The surface this binder covers runs along one helix of its target, across neighbouring strands and onto an exposed strand edge, mixing hydrophobic patches with serines and charged side chains. The target is an MTH938/NDUFAF3 family protein from Candidatus Legionella polyplacis, and the binder is an 83-residue minibinder with three helices and an N-terminal loop.

Target sequence: MHINLEYCQKHSIQSYGSNFIKINSVIYKKSLIVNNNTIISNWKVKSIYDINKNNIKPLILHKANIILIGSNNIQISYLNKLKKFFTKKTAIECMSISSACKVFNILLCENRYVSIGIIL

Starting binder: GEKEHYDFKEEYKSLKSPEQAKKFKKKVRKTLDEVFEEARERRKKNGEDDEFMEDLLKRIEKIFQEFLKRIEKRIEELEKKKQ

The two are predicted to dock like this:
């Protein structure tokens, strides 16, 4: 019997490079969303300016109280405009890809519901 | 090329000595410091109201401190086994 390892294991991020993310020994070269149970490997976002009410949904449909956006091109003014898509109980933060991945992994270690969008 | 490995959950599960655990604790502390320094630099650069970000950073810090306490307890356990 085969168990879906992605579903049964939390998705910690193993490594990253300038244009890739490695999760469960699989390399992702395009923007993606990762949460405790799922990976969405074809997130059509190349910058914070591409985020809109439709493509942000996979980040917010999860039970996560903490939403991370990892980007090496941080546009804080546009991030503030995205806050309208979130409730007061949901916190969103943009940081470097390195910092976002590290924070994501710690939150997973502490069994917290978290969602991360990584812009590559 | 692979630039950084940071699977903290795997690393925590593999701790077998007090020395490894102390080193890991420093790594986690350094990560928290880097996140906060990055946020401070961003605030200086943009001059923006940080109320929303401050609340999130406080939540992240609380979780990191809980993890640091768990690592400290693990250090104590490993030190007892060594004796």
């Amino acid at each position: 019997m085969h168990i879906n390892l992605e579903y049964c294991q939390k998705h910690s991020i193993q490594s990253y490079g300038s244009n890739f993310i490695k999760i469960n020994s699989v390399i992702y070269k395009k923007s993606l969303i990762v949460n405790n149970n799922t990976i969405i490997s074809n997130w059509k976002v190349k910058s914070i300016y591409d985020i809109n009410k439709n493509n942000i949904k996979p980040l917010i449909l999860h039970k996560a109280n903490i939403i991370l956006i990892g980007s090496n091109n941080i546009q804080i003014s546009y991030l503030n405009k995205l806050k309208k898509f979130f409730t007061k109980k949901t916190a969103i933060e943009c940081m470097s890809i390195s910092s976002a991945c590290k924070v994501f992994n710690i939150l997973l270690c502490e069994n917290r519901y978290v969602s991360i969008g990584i812009i590559l | 090329g692979e630039k950084e490995h940071y699977d903290f959950k795997e690393e925590y599960k593999s701790l077998k000595s007090p020395e490894q655990a102390k080193k890991f604790k420093k790594k986690v502390r350094k990560t928290l410091d880097e996140v906060f320094e990055e946020a401070r630099e961003r605030r200086k650069k943009n001059g923006e109201d940080d109320e929303f970000m401050e609340d999130l950073l406080k939540r992240i810090e609380k979780i990191f401190q809980e993890f640091l306490k768990r690592i400290e307890k693990r250090i104590e356990e490993l030190e007892k086994k060594k004796q």

Nothing here has been tested at the bench: the structures and the effects on binding are all computed. Mutations are always in the binder, and each design is compared with its parent, the best design so far.

## Four changes across the binder

The binder's Tyr6 lies against target Tyr16 and Lys102, Asp7 bonds to target Ser12, Phe52 touches target Lys83, and Glu66 pairs with target Arg112. Would Tyr6Leu + Asp7Arg + Phe52Glu + Glu66Ala strengthen binding?

No, predicted binding stays about the same. Leu6 keeps the backbone hydrogen bonds to target Gln14 and Asn105. The other three positions give up their old partners, suggesting those contacts are dispensable here.

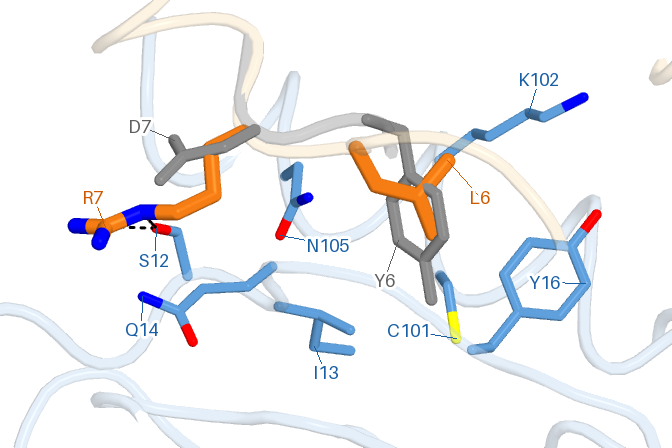
Tyr6Leu and Asp7Arg near target Ser12, Gln14 and Tyr16, with old side chains gray, new ones orange and target residues blue. In every panel, a dashed line is a polar contact in that particular model; the discussion ignores those that don't recur across predictions.

## Two aromatic rings

The binder's Phe67 covers target Ile106, Cys109 and Glu110. Would binding suffer with Tyr6Leu + Phe67His?

No, it is predicted to hold steady. Leu6 again preserves the backbone bonds, while His67 still rests on target Ile106 and adds a hydrogen bond to Glu110. A smaller, more polar ring apparently suffices.

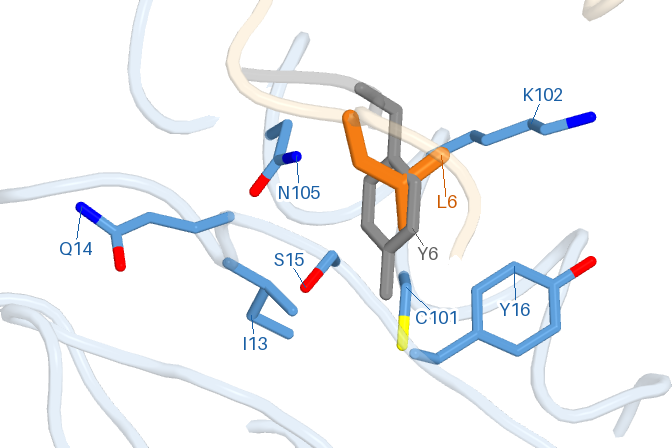
Tyr6Leu beside target Ile13, Tyr16 and Lys102.

## A glycine and a shorter acid

Binder Lys3 grazes target Tyr16, Phe8 touches target Ile106, Glu38 bonds to target Ser96 and Ser99, and Glu48 to target Asn80. Tighter or looser after Lys3Gly + Phe8Tyr + Glu38Asp + Glu48Ile?

Neither, in the model. Gly3 gains a backbone bond to target Tyr16, Tyr8 reaches target Asn105, and Asp38 holds both serines. Ile48 loses the Asn80 bond, so gains and losses may cancel.

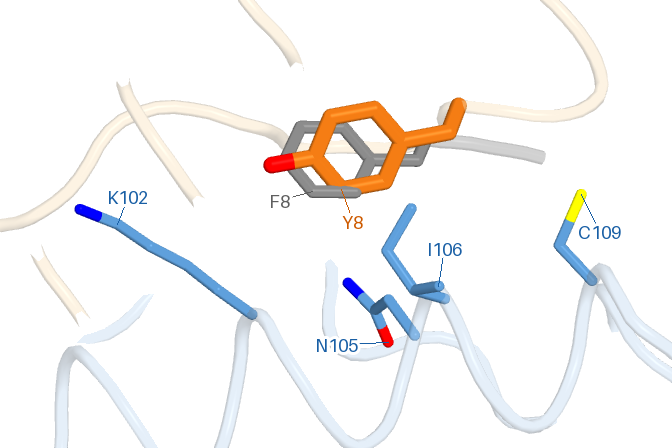
Phe8Tyr beside target Asn105 and Ile106.

## Proline in the second helix

Binder Val35 rests on target Val103, one turn from the serine-binding Glu38. Could Tyr6Gln + Val35Ile + Glu38Pro + Glu66Leu boost affinity?

No, predicted binding falls sharply, and no reliable arrangement of the complex emerges. Proline is a plausible culprit among the four, since it disrupts helices and cannot replace the carboxylate's hydrogen bonds.

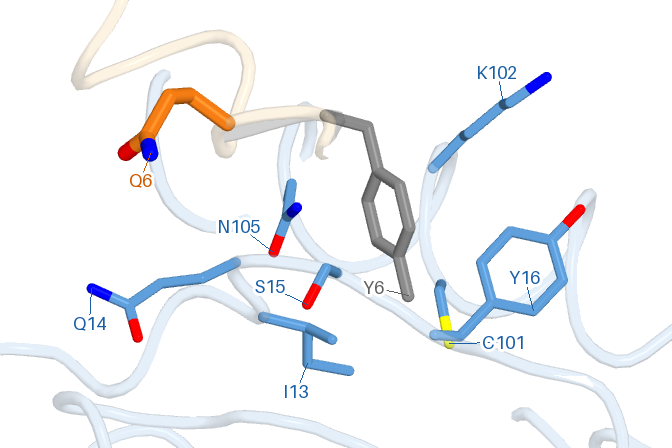
Tyr6Gln, laid onto the parent's pose, near target Tyr16 and Lys102.

## Serine in the loop

Binder Tyr6 and Asp7 sit along the target's strand edge, while Phe67 lies on the target helix. Does Tyr6Ser + Asp7Glu + Phe67Tyr compromise recognition?

Yes, modelled binding weakens. Tyr67 keeps its predecessor's contacts, but the binder shifts and neither Ser6 nor Glu7 finds a stable partner. Serine may be too small to seat the loop.

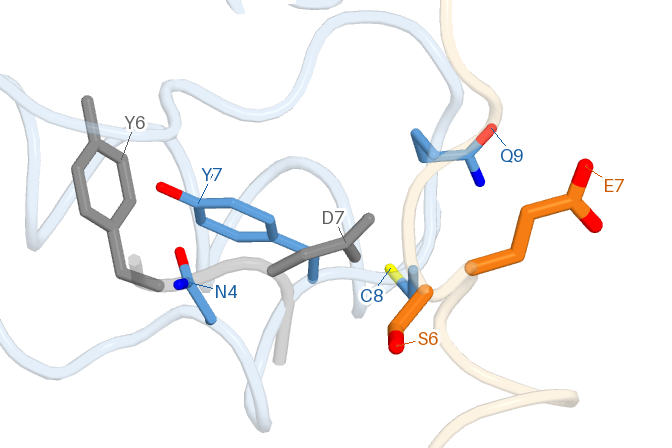
Tyr6Ser and Asp7Glu near target Asn4, Tyr7, Cys8 and Gln9, with the parent laid onto the new pose.

## Three asparagines

Binder Glu38 and Glu48 bond to the target's serines and Asn80 respectively, and Arg70 forms a salt bridge with target Glu110. Would Glu38Asn + Glu48Asn + Arg70Asn make binding stronger?

No, it is predicted to be much weaker, with no dependable pose. Position 48 has already tolerated losing its charge, so suspicion falls on 38 and 70.

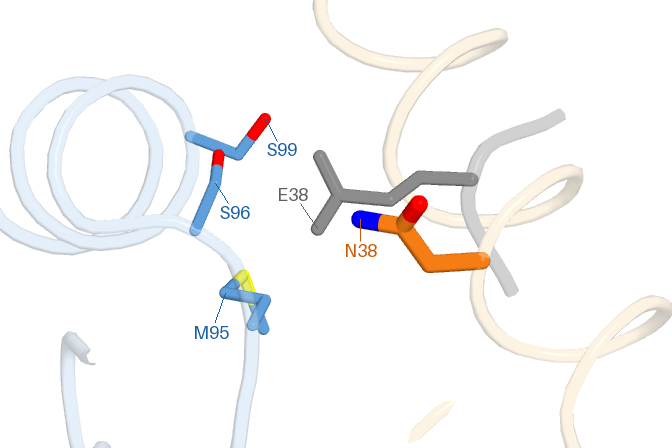
Glu38Asn with target Met95, Ser96 and Ser99.

## Three glutamates

Binder Glu2 has no regular partner, Glu4 engages target Tyr16 and Lys102, and Glu66 sits near target Glu110 and Arg112. Would Glu2Gln + Glu4Ile + Glu66Ile hurt binding?

No, the prediction stays level. Ile4 still leans on target Tyr16, while Gln2 and Ile66 only skim the surface. The lost salt bridges probably contribute little, as is common for exposed pairs.

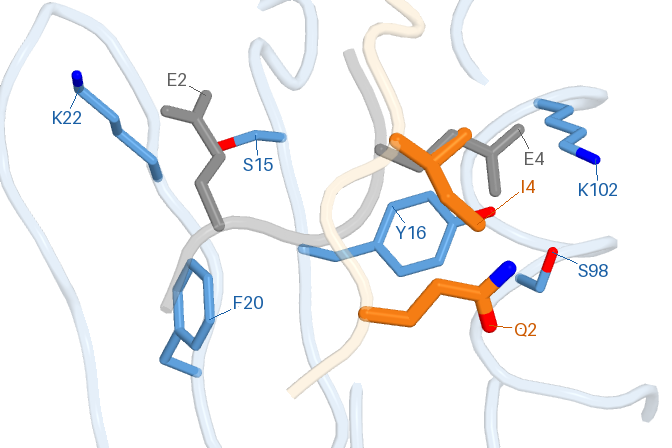
Glu4Ile and Glu2Gln near target Tyr16, Phe20 and Lys102.

## Methionine in the third helix

Binder Arg59 bonds to the backbone of target Asn65, while Lys3 and Phe8 lie by target Tyr16 and Ile106. Is binding tighter or looser with Lys3Gly + Phe8Tyr + Arg59Met?

Tighter, the model predicts, and this becomes the parent. Gly3 again bonds to the backbone of target Tyr16, Tyr8 adds target Asn105, and Met59 settles against target Ile66, a good hydrophobic match. The first two mutations also appeared in a neutral design, so the difference may come from Met59 or from retaining Glu38 and Glu48.

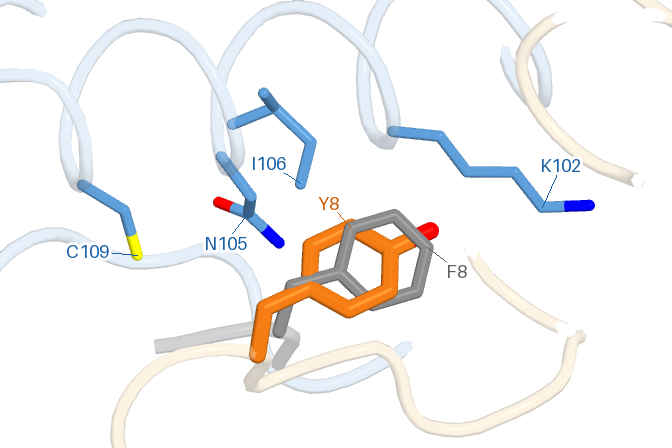
Phe8Tyr among target Lys102, Asn105, Ile106 and Cys109.

## Positions 9 and 56

Binder Lys9 touches target Cys109, and Leu56 lies on target Ile66, Ala91 and Glu93. Could Lys9Leu + Leu56Phe raise affinity?

Yes, predicted binding improves, and both mutations carry forward. Leu9 offers target Cys109 an uncharged neighbour, while Phe56 trades target Ile66 for Leu68 and Met95. The larger ring may fill this hydrophobic patch better, though neither mutation is tested alone.

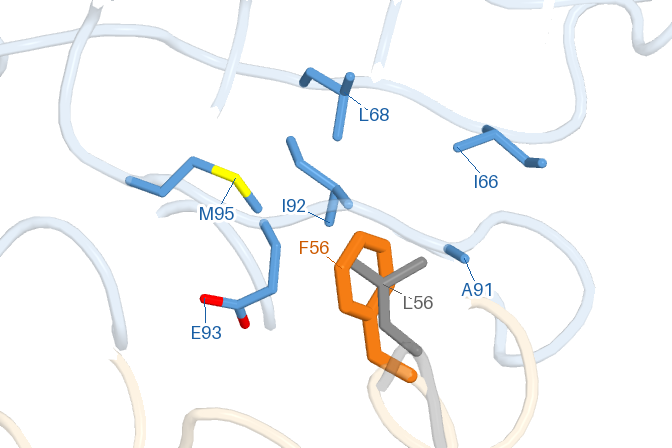
Leu56Phe among target Ile66, Leu68, Ala91 and Met95.

## Tyrosine and leucine for two acids

In this parent, Glu4 pairs with target Lys102 and Glu38 still holds the target's serines. Does Glu4Tyr + Glu38Leu impair recognition?

Yes, severely, according to the model. Tyr4 only brushes target Gln14, and Leu38 turns to target Met95. Since Glu4 was replaceable earlier, the lost serine bonds are the likelier cause.

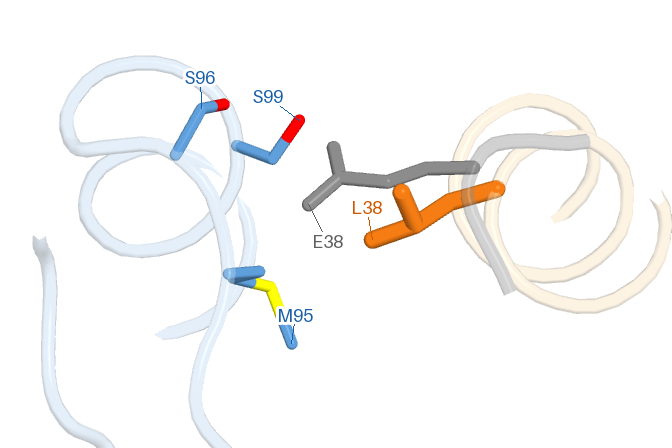
Glu38Leu beside target Met95, Ser96 and Ser99.

## Moving a positive charge

Binder Arg42 pairs with target Glu93, the backbone of Glu51 bonds to target Lys83, and Tyr6 lies on target Tyr16. Would Tyr6Leu + Arg42Gln + Glu51Lys bind more strongly?

No, about the same binding is expected. Positions 42 and 51 largely disengage, but binder Val35, Phe56 and Ile60 pick up packing that may compensate.

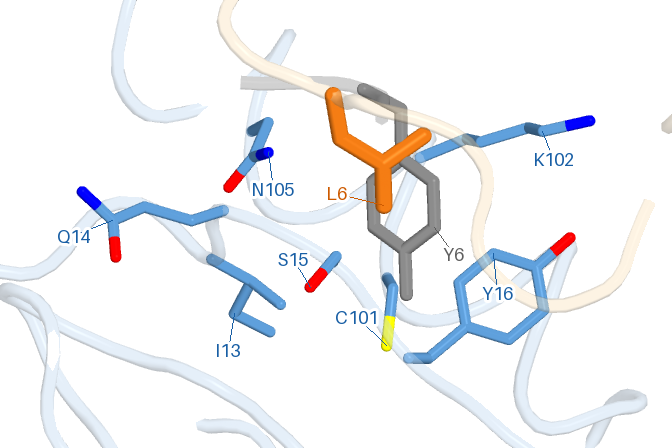
Tyr6Leu near target Gln14, Tyr16 and Asn105.

## Reversing a charge

Binder Gly1 grazes target Tyr16, Glu38 holds the serines, and Arg70 engages target Cys109 and Glu110. Would binding suffer under Gly1Asn + Glu38Leu + Arg70Glu?

Yes, the predicted loss is large. Leu38 meets target Ile74 and Met95, while Glu70 disengages, perhaps repelled by target Glu110. The binder shifts, and its Tyr6 loses its backbone bonds. Hydrophobic contact again seems a poor substitute for the serine bonds.

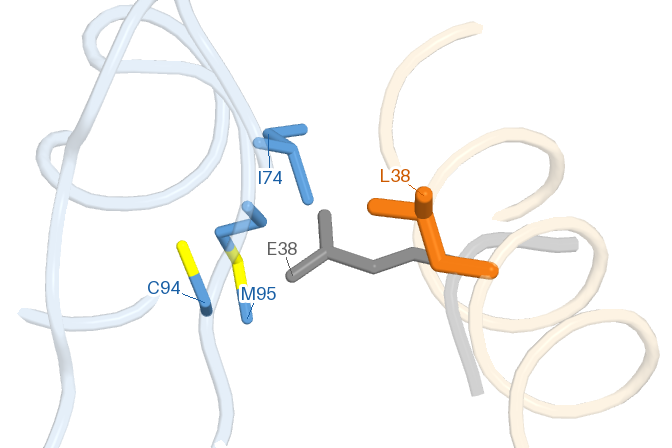
Glu38Leu near target Ile74, Cys94 and Met95, with the parent laid onto the new pose.

## The tip of the chain

Binder Gly1 and Glu2 hardly reach target Tyr16. Tighter or looser after Gly1Trp + Glu2Gln?

Neither, by the prediction. Both replacements stay peripheral, probably because the chain end is too mobile to seat even a large ring.

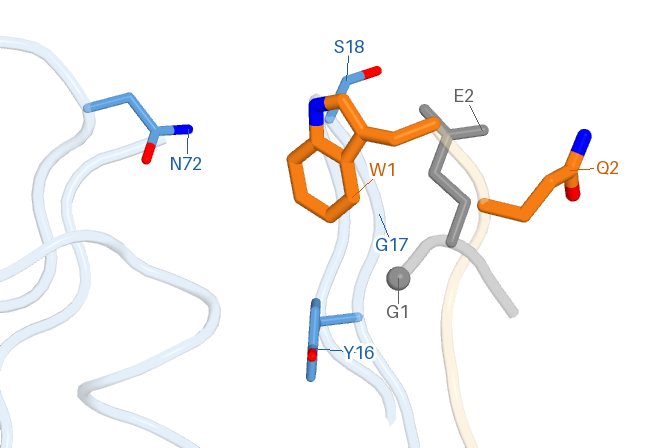
Gly1Trp and Glu2Gln near target Tyr16 and Gly17, with the parent laid onto the new pose.

## Around the target helix

Binder Leu9 touches target Cys109, Phe64 covers target Val103 and Ile106, and Arg70 pairs with target Glu110. Could Leu9Tyr + Phe64Met + Arg70Ile improve the grip?

No, computed binding drops steeply. Met64 loses target Val103, the salt bridge disappears, and Tyr9 and Ile70 meet the target's N-terminal segment instead. Those contacts apparently cannot replace the hold on the helix.

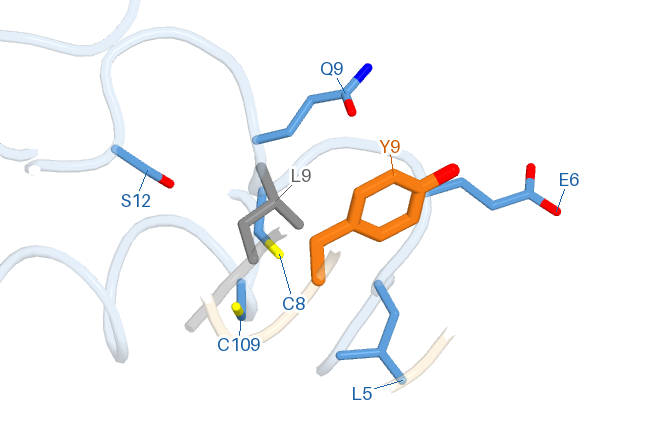
Leu9Tyr with target Leu5, Glu6, Cys8, Gln9 and Cys109.

## The loop and position 67

Binder Tyr6 and Asp7 line the strand edge, while Leu9 and Phe67 share target Cys109. Does Tyr6Phe + Asp7Gly + Leu9Gln + Phe67Asp compromise recognition?

Yes, predicted binding is far weaker. Gln9 gains a bond to target Ser12, but Phe6 and Gly7 leave the strand. Asp67 loses the ring's packing and puts a negative charge beside target Glu110. Both regions probably contribute.

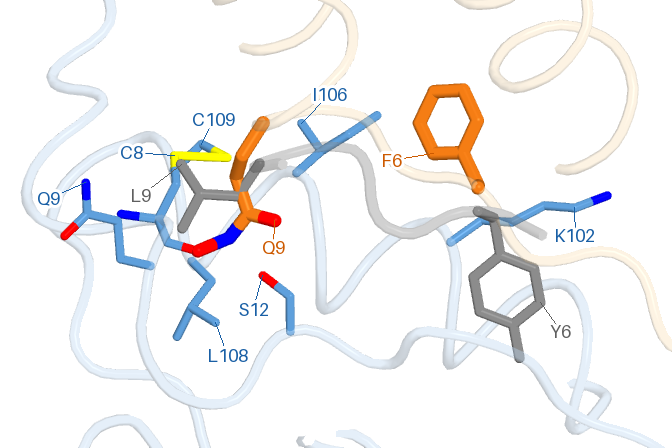
Tyr6Phe and Leu9Gln near target Ser12, Lys102 and Cys109.

## Positions 2, 6, 31 and 55

Binder Glu2 skims target Tyr16, Tyr6 and Thr31 both touch target Lys102, and Asp55 has no lasting contact. Would Glu2Asn + Tyr6Leu + Thr31Ala + Asp55Arg strengthen binding?

Yes, it is predicted to, and this becomes the parent. Asn2 meets target Gly17, and binder His5 gains a backbone bond to target Gln14. Ala31 stays on target Lys102, and Arg55 remains free. Smaller side chains may let the binder settle closer, but Tyr6Leu has also appeared in neutral designs, and no single mutation can be credited.

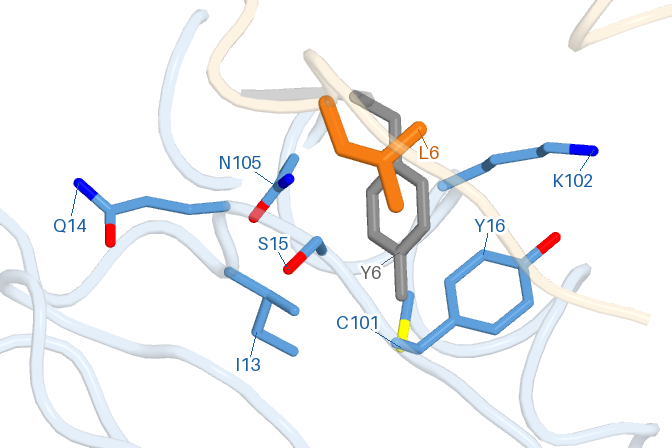
Tyr6Leu alongside target Gln14, Tyr16, Lys102 and Asn105.

## Swapping acid lengths

Binder Asp7 bonds to target Ser12, Leu15 makes no consistent target contact, and Glu38 reaches both target serines and the Ser96 backbone. Would Asp7Glu + Leu15Ala + Glu38Asp hurt binding?

Yes, greatly, in the model. Asp38 keeps the serine side chains but loses the backbone bond, Glu7 moves to target Gln14, and the loop's backbone pairing rearranges. Asp38 was tolerated earlier, so the loop change, or poorer internal packing around Ala15, may matter as much.

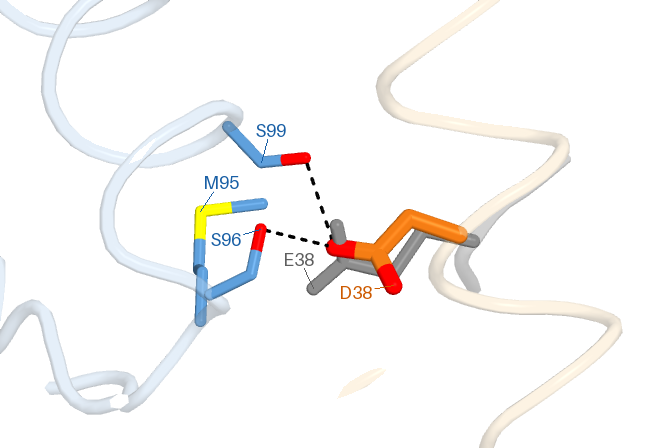
Glu38Asp beside target Met95, Ser96 and Ser99.

## Longer side chains at 35 and 67

Binder Gly1 brushes target Tyr16, Val35 sits on target Ser99 and Val103, and Phe67 covers target Ile106. Tighter or looser with Gly1Asn + Val35Met + Phe67Arg?

Much looser, the model predicts. Arg67 forms a salt bridge with target Glu110 but abandons Ile106. Met35 adds target Lys102, while binder Phe52 and Phe56 lose some packing. Crowding at 35 or the missing ring at 67 could be responsible.

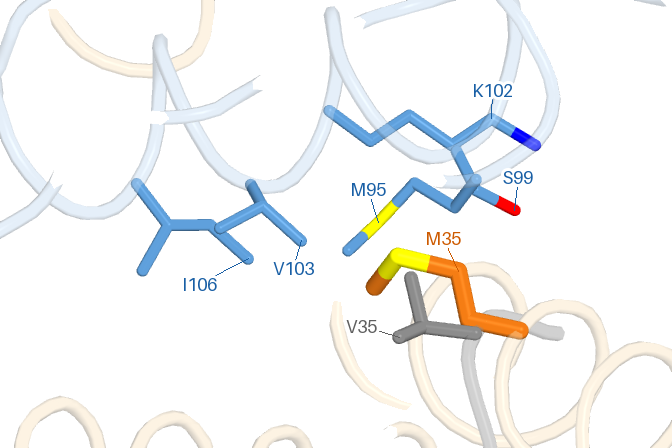
Val35Met among target Ser99, Lys102 and Val103.

## What the predictions favor

The best design carries Glu2Asn + Lys3Gly + Tyr6Leu + Phe8Tyr + Lys9Leu + Thr31Ala + Asp55Arg + Leu56Phe + Arg59Met. Its predicted binding is far better than the starting binder's, and its interface is modelled with confidence.

Final binder: GNGEHLDYLEEYKSLKSPEQAKKFKKKVRKALDEVFEEARERRKKNGEDDEFMERFLKMIEKIFQEFLKRIEKRIEELEKKKQ

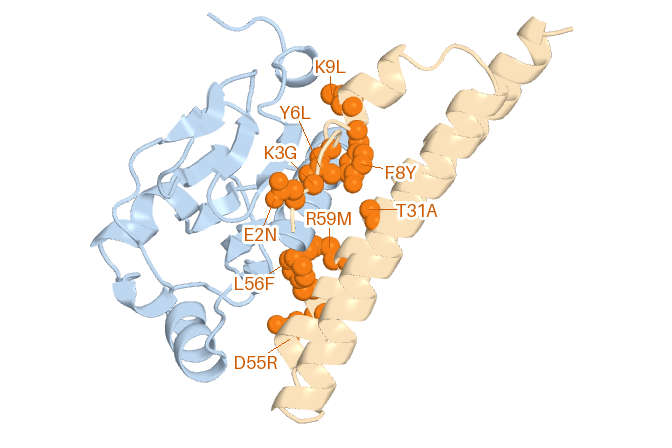
The final complex, with the target pale blue, the binder pale orange and side chains that differ from the start as orange spheres.

The predictions favor a binder loop that pairs its backbone with target Gln14 and Tyr16, supported by leucine or tyrosine at binder position 6. Over target Val103, Ile106 and Leu107, they favor a hydrophobic face built from binder Tyr8, Val35, Ile60, Ile63, Phe64 and a ring at 67. Binder Phe56 and Met59 extend that face onto target Leu68 and Ile66.

Two polar contacts look worth keeping: a carboxylate at binder position 38, most safely glutamate, for target Ser96 and Ser99, and binder Arg70 for target Glu110. Every design lacking that carboxylate or that arginine fares far worse in the model, although each also carries other mutations. The salt bridges from binder positions 4, 42 and 66 appear more negotiable. The predictions argue against a small polar residue at 6, an uncharged one at 38, a charged replacement for the ring at 67, and an acid at 70 facing target Glu110.